The target was a group II intron maturase-specific domain-containing protein from Actinomycetes, and the sequence used may represent a single domain of it: MARDITHIDEGLDFLGWRIQRHRKRGTRQYHIYTYPSKKAVLAVQRKLKTIRRAVEPNQPLDDLLRRVNATTRGWCGYFRPGASSATFAYLNHYLWQTVWRWLRRKHRKATWKQLRHRYCGGGWWPAGEHRDLIDLEKIGTSRYRYRGANIPTPWPDKDEENRAA

The starting binder was a 79-residue minibinder with two helices: EELEEEIERFVDEVVEDLREMLDDLIDKMIDELVEMMREYSDPEETEEIAAEARRRVEARVARKLRRLRRMLLRQLRRR

Computed backbone of the complex, before any changes:
Amino acid sequence: MARDITHIDEGLDFLGWRIQRHRKRGTRQYHIYTYPSKKAVLAVQRKLKTIRRAVEPNQPLDDLLRRVNATTRGWCGYFRPGASSATFAYLNHYLWQTVWRWLRRKHRKATWKQLRHRYCGGGWWPAGEHRDLIDLEKIGTSRYRYRGANIPTPWPDKDEENRAA
Amino acid sequence: EELEEEIERFVDEVVEDLREMLDDLIDKMIDELVEMMREYSDPEETEEIAAEARRRVEARVARKLRRLRRMLLRQLRRR
Repeated sequence: MARDITHIDEGLDFLGWRIQRHRKRGTRQYHIYTYPSKKAVLAVQRKLKTIRRAVEPNQPLDDLLRRVNATTRGWCGYFRPGASSATFAYLNHYLWQTVWRWLRRKHRKATWKQLRHRYCGGGWWPAGEHRDLIDLEKIGTSRYRYRGANIPTPWPDKDEENRAA
Repeated sequence: EELEEEIERFVDEVVEDLREMLDDLIDKMIDELVEMMREYSDPEETEEIAAEARRRVEARVARKLRRLRRMLLRQLRRR
């Protein structure tokens, strides 16, 4: 579908994407650039908050991780084709906060140091018995390349990064 | 010369739009972290962790935005 961009300096949201368009001076060619919209980011954050509230504190951390990992993996998979790496970096921190808020509720009297040793091996990234919290910056990373209306975005799978110039 | 300035202005506008969105989200996220920690942590621990969290997310996002800017400038100037 051709995107309806009505103003060069004005962005437009479509299907969760923020789309920006600038006309190349002296031509009819356009530079088109896409990334996740603020609305889309806020929506996944609300879903994460709902999950955090739904998983009871007496459940093991693995139950929370299974649900938040699945949700964010799907969301990031949808947004991989865009210029999304800064947004994924941001969401990594939001996801960390979501899990830590749950851990604080589960262990109200524990210090941050105690929680780090119990769940993070002394570091900061939570792991349960069967899985780690997903690292959104490592989900099939690829580089966004702007090429006007034909935007080649070589999206590698999880293990590889592949580029097209 | 004027074309290169136009390209740079466009790239800066795109990166700035994204930066403003992420900065707003970061501010709200850190405010929520501080609110959560007041219920469960002493004030010194709260301040230390919140400041470190803000520093880390801001640095990581800034790095990604600088990389995006360089990539966009390189690709657009080849045209």

The site was an extended surface of the target, running from strands bearing H22, H31, Y33 and Y35, across a helical face around A86 and Y90, to R101, R104 and W112. All complexes were modeled, so structures and binding outcomes alike were predictions, not measurements. Each candidate was made from, and compared with, the best design up to that point, termed the parent.

Candidate 1 combined I26V in helix 1 with R60E in helix 2, and its predicted interface was far less stable. In the parent, I26 had rested against target Y90, and R60 had formed a salt bridge with target E137. Valine shortened the first side chain and glutamate reversed the charge of the second. Either could have been responsible, but the candidate could not be placed reliably and was discarded.

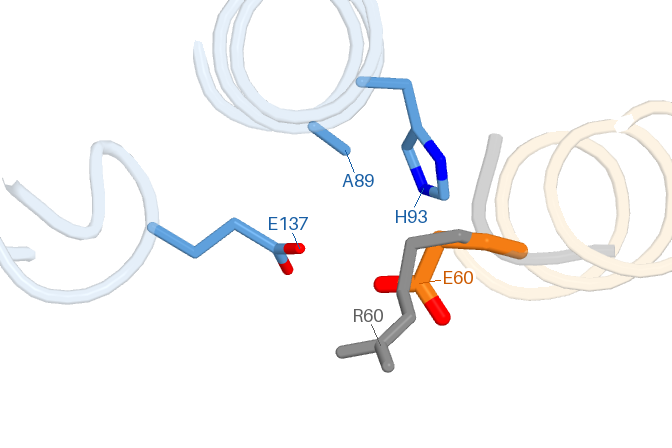
R60E overlaid on the parent's pose near target A89, H93 and E137, with the old side chain gray, the new one orange and target residues blue. Throughout, dashed lines are the polar contacts of just the one model drawn; some don't hold up in repeat predictions, and the text doesn't count them.

With M36I in helix 1 and M71E in helix 2, candidate 2 was predicted to hold the target far more loosely. M36 had lain against target R101, R104 and W112, whereas M71 had no consistent contact. Branched isoleucine may have fitted poorly among those large side chains, although no dependable pose emerged to test this.

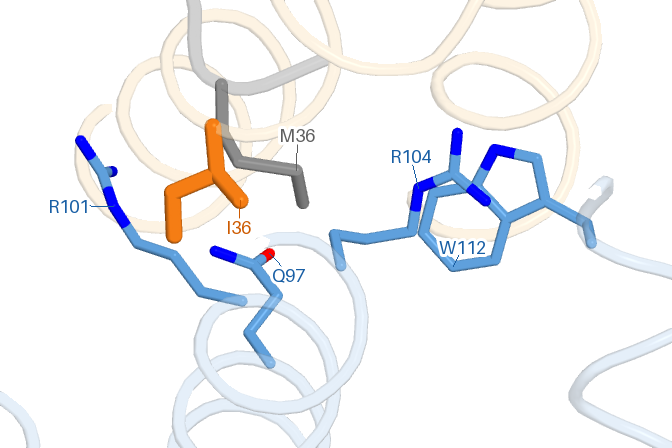
M36I overlaid on the parent's pose near target R101, R104 and W112.

In candidate 3, M29L in helix 1 and V57S in helix 2 seemed to hurt predicted binding severely. Both original residues had contacted target Y90 and H93, and M29 had also reached Y94 and Q97. The binder's position became uncertain, perhaps because branched leucine or small, polar serine covered this aromatic patch less well.

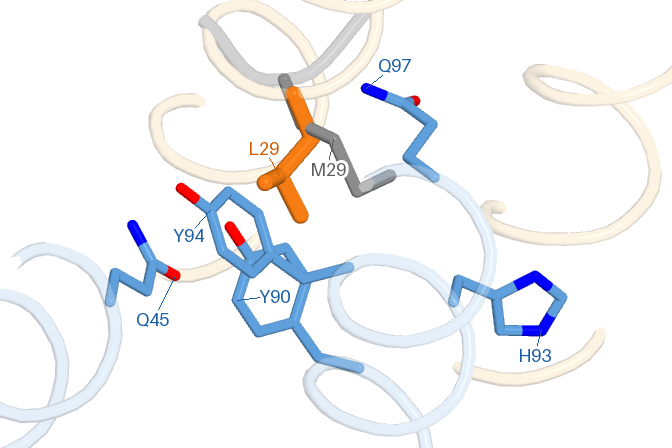
M29L overlaid on the parent's pose near target Y90, H93, Y94 and Q97.

Candidate 4 carried E32L and M37E, both in helix 1, and its modeled interface was much less stable, with no convincing pose. E32 had only grazed target Y94 and R101, while M37 had leaned on target W112. Exchanging methionine for a carboxylate beside that ring was a plausible cost. The starting design remained the parent.

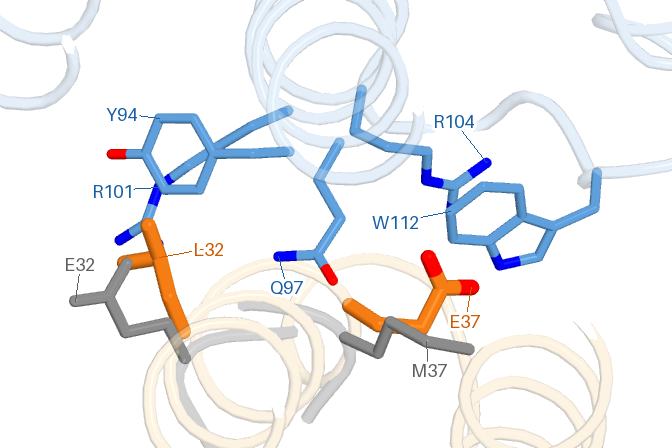
E32L and M37E overlaid on the parent's pose near target Y94, R101 and W112.

After R79Q, at the binder's C-terminus, candidate 5 was predicted to grip the target more tightly. The arginine had made only glancing contact with target K24, another positive residue, whereas the neutral glutamine hydrogen-bonded to target H31. The new bond, and possibly reduced repulsion, could account for the gain. This candidate became the parent.

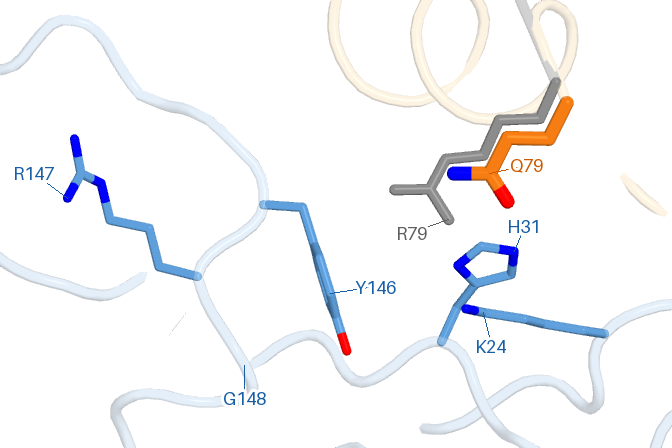
R79Q with target K24 and H31.

In candidate 6, L18I in helix 1 and K64H in helix 2 seemed to help predicted binding. Isoleucine preserved the contact with target Y35. H64 stayed against target S85, A86 and A89, but replaced the lysine's salt bridge to E137 with hydrogen bonds to both S85 and E137. Binder L22 also gained contact with target T87. A compact polar ring may have suited this spot, although the two mutations were not separated. Both were carried forward.

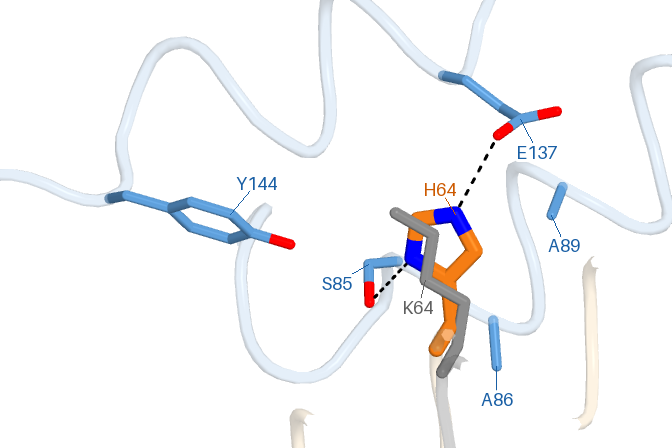
K64H with target S85, A86, A89 and E137.

Candidate 7 introduced E6K and M36H in helix 1, and its computed interface was far less stable. E6 had contacted target H22, and M36 had by then settled against target W100, R101 and W112. Lysine brought positive charge near target R25, and histidine may have fitted poorly beside R101. Without a reliable pose these remained conjectures, and the pair was rejected.

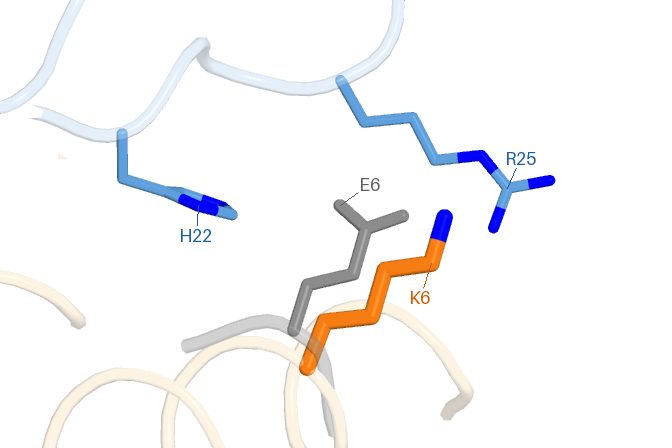
E6K overlaid on the parent's pose near target H22 and R25.

With E2Y in helix 1 and E45L in helix 2, candidate 8 was expected to bind far more loosely, and no position on the target was clearly preferred. Tyrosine removed the salt bridge from E2 to target R25. E45 had no persistent contact in this parent, although it had hydrogen-bonded to the backbone of target W112 in the starting design. Losing either acid could have mattered against so basic a target.

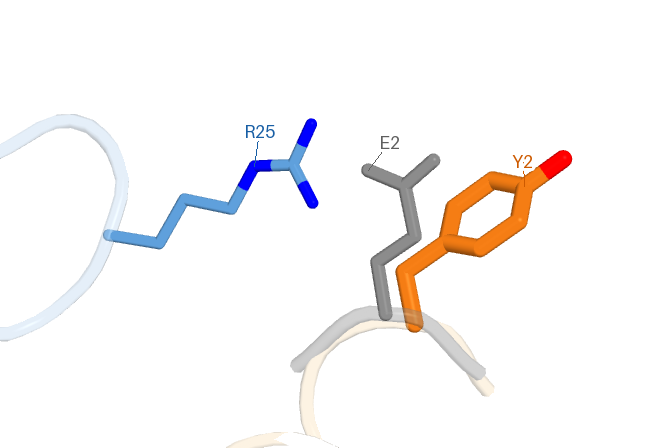
E2Y overlaid on the parent's pose near target R25.

In candidate 9, E6Q in helix 1 and H64M in helix 2 seemed to harm predicted binding greatly. The binder shifted, and neither new residue kept a stable contact. Position 6 left target H22, position 64 left target S85 and E137, and binder V57 and L76 lost target Y90 and H31, respectively. Methionine could not reproduce the histidine's hydrogen bonds, which may have helped fix the binder in place.

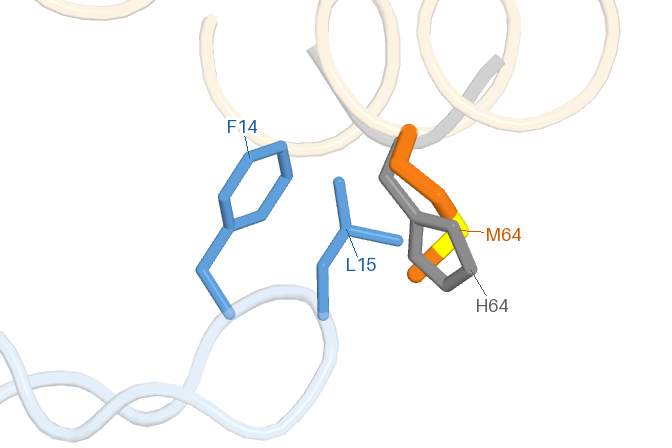
H64M with target F14 and L15, with the parent overlaid on the candidate's pose.

Candidate 10 carried only E45F, in helix 2, and its predicted interface was much less stable, leaving the pose unresolved. Since E45 had no lasting contact in the parent, the contacts did not explain the result. The glutamate may have contributed through overall charge or through the binder's own fold.

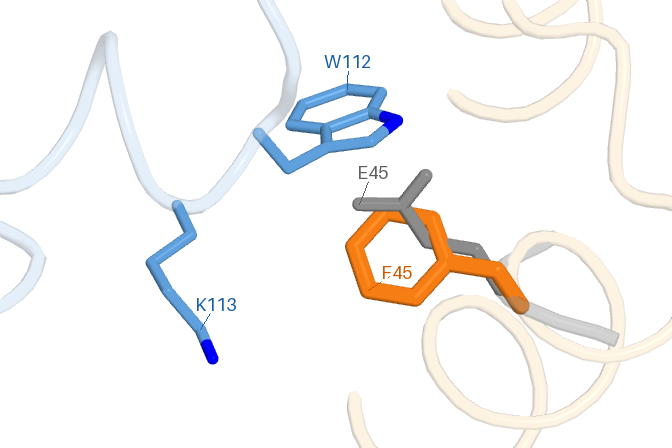
E45F overlaid on the parent's pose near target W112 and K113.

After F10L in helix 1 and H64Y in helix 2, candidate 11 was predicted to hold on far more weakly. F10 had covered target Q20, R21, H22 and Y33, but the binder moved, taking L10 to target R66 and R67. Y64 left the target's S85 and E137 for G74, G77 and Y78, while binder E6 and V14 lost their contacts with the strands. A smaller side chain at position 10 or a bulkier one at 64 could have dislodged the binder.

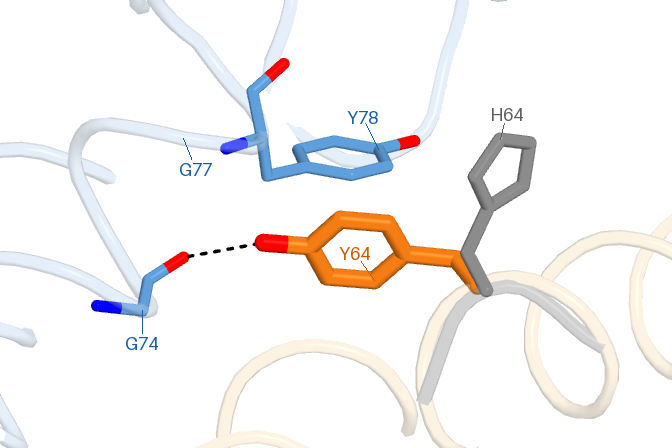
H64Y with target G74, G77 and Y78, with the parent overlaid on the candidate's pose.

In candidate 12, L33M in helix 1 and E45D in helix 2 seemed very damaging to predicted binding, and no trustworthy pose was obtained. L33 had rested on target Q97, while E45 had no regular partner. The contacts offered little explanation for such conservative mutations. Aspartate kept the charge but is shorter and less favorable in helices, so charge alone may not have sufficed at position 45. Candidate 6 remained the parent.

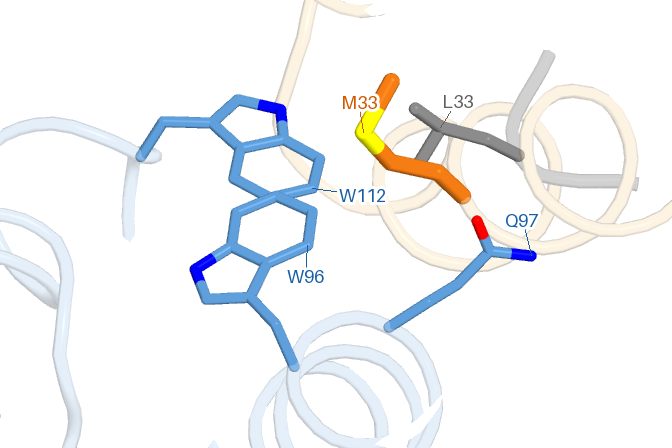
L33M overlaid on the parent's pose near target W96, Q97 and W112.

Candidate 13 combined R9L, L33F and M36D in helix 1 with M71R in helix 2, and its predicted interface was more stable. Where leucine had met only target Q97, F33 also reached W96 and W112. D36 gave up the methionine's tryptophan contacts but formed a salt bridge with target R101, which neither isoleucine nor histidine could have offered. Binder E32 also paired with R101, and M37 gained target R101 and R104, although backbone hydrogen bonds from M29 and E32 were lost. Positions 9 and 71 had no consistent contacts before or after. No single mutation could be credited, and all four passed into the new parent.

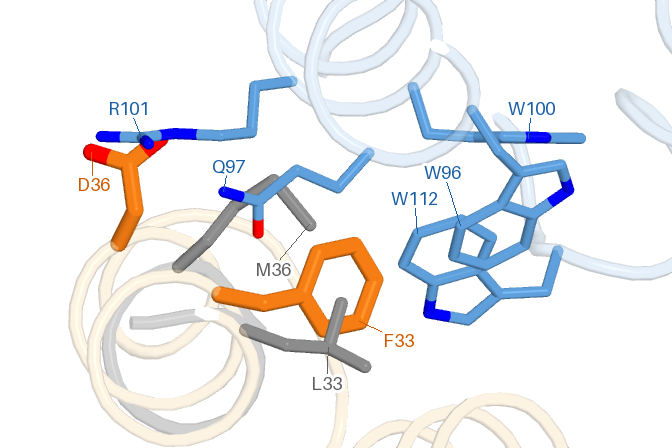
L33F and M36D with target W96, Q97, R101 and W112.

With S41D, in the loop between the helices, candidate 14 was predicted to bind about as tightly as the parent. The serine's hydrogen bond to target W112 disappeared and aspartate found no steady replacement, suggesting that this bond contributed little. The mutation was not kept.

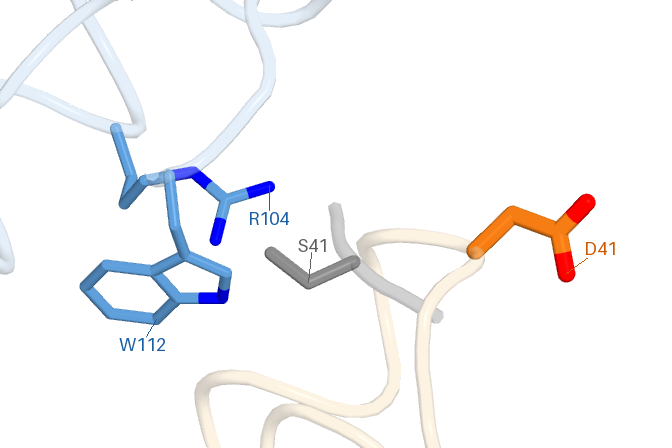
S41D with target R104 and W112.

In candidate 15, F33A in helix 1 seemed to hurt predicted binding. Alanine merely brushed target Q97 and no longer reached W96 or W112. Binder M37 lost target R101 and R104, and E45 lost its renewed contact with W112. Gains at binder L25, M29 and H64 evidently did not compensate. This isolated mutation supported a role for the large ring, and F33 was retained.

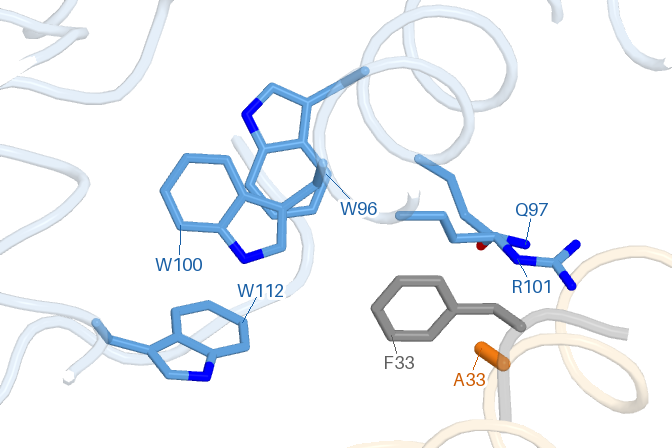
F33A with target W96, Q97 and W112.

Candidate 16 paired E13N in helix 1 with S41D in the loop, and its modeled interface was about as stable as before. Position 13 remained at the fringe of target Q20. This time D41 formed a salt bridge with target R104 and, like serine, hydrogen-bonded to W112. Since candidate 14 had fared similarly without these contacts, they were probably dispensable, and the parent stood.

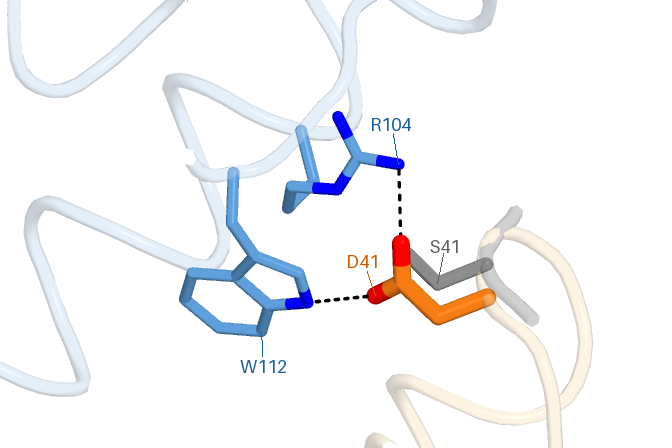
S41D with target R104 and W112.

The best design overall was candidate 13, which carried R9L, L18I, L33F, M36D, K64H, M71R and R79Q and was predicted, with a confidently modeled interface, to bind far better than the starting design: EELEEEIELFVDEVVEDIREMLDDLIDKMIDEFVEDMREYSDPEETEEIAAEARRRVEARVARHLRRLRRRLLRQLRRQ

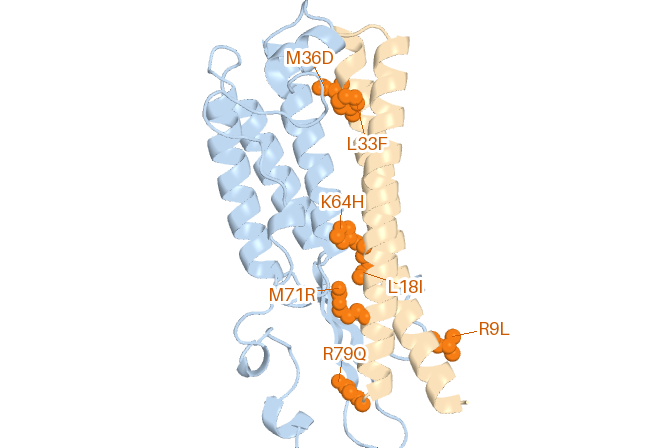
The final complex, with the target pale blue, the binder pale orange and side chains that differ from the start as orange spheres.

Taken together, the predictions favored a long hydrophobic binder face with matched polar groups along it. Binder L22, L25, I26, M29, V57 and V61 surrounded target Y90, F10 and I18 lay on the strands, and M37 and a large aromatic residue at 33 met target W112. Acids at binder positions 17, 24, 32 and 36 complemented target R18, K38 and R101. Target E137 was paired with binder R60 and a compact, hydrogen-bonding histidine at 64, while a neutral glutamine at 79 suited target H31.

The clearest mutations to avoid were F33A and E45F, and every candidate that replaced E45 fared poorly. Reversing the charge at 6 or 60, placing methionine or tyrosine at 64, and trimming the hydrophobic face were also disfavored, though only in combination with other mutations. Positions 13 and 41 tolerated the polar substitutions tried, without predicted benefit.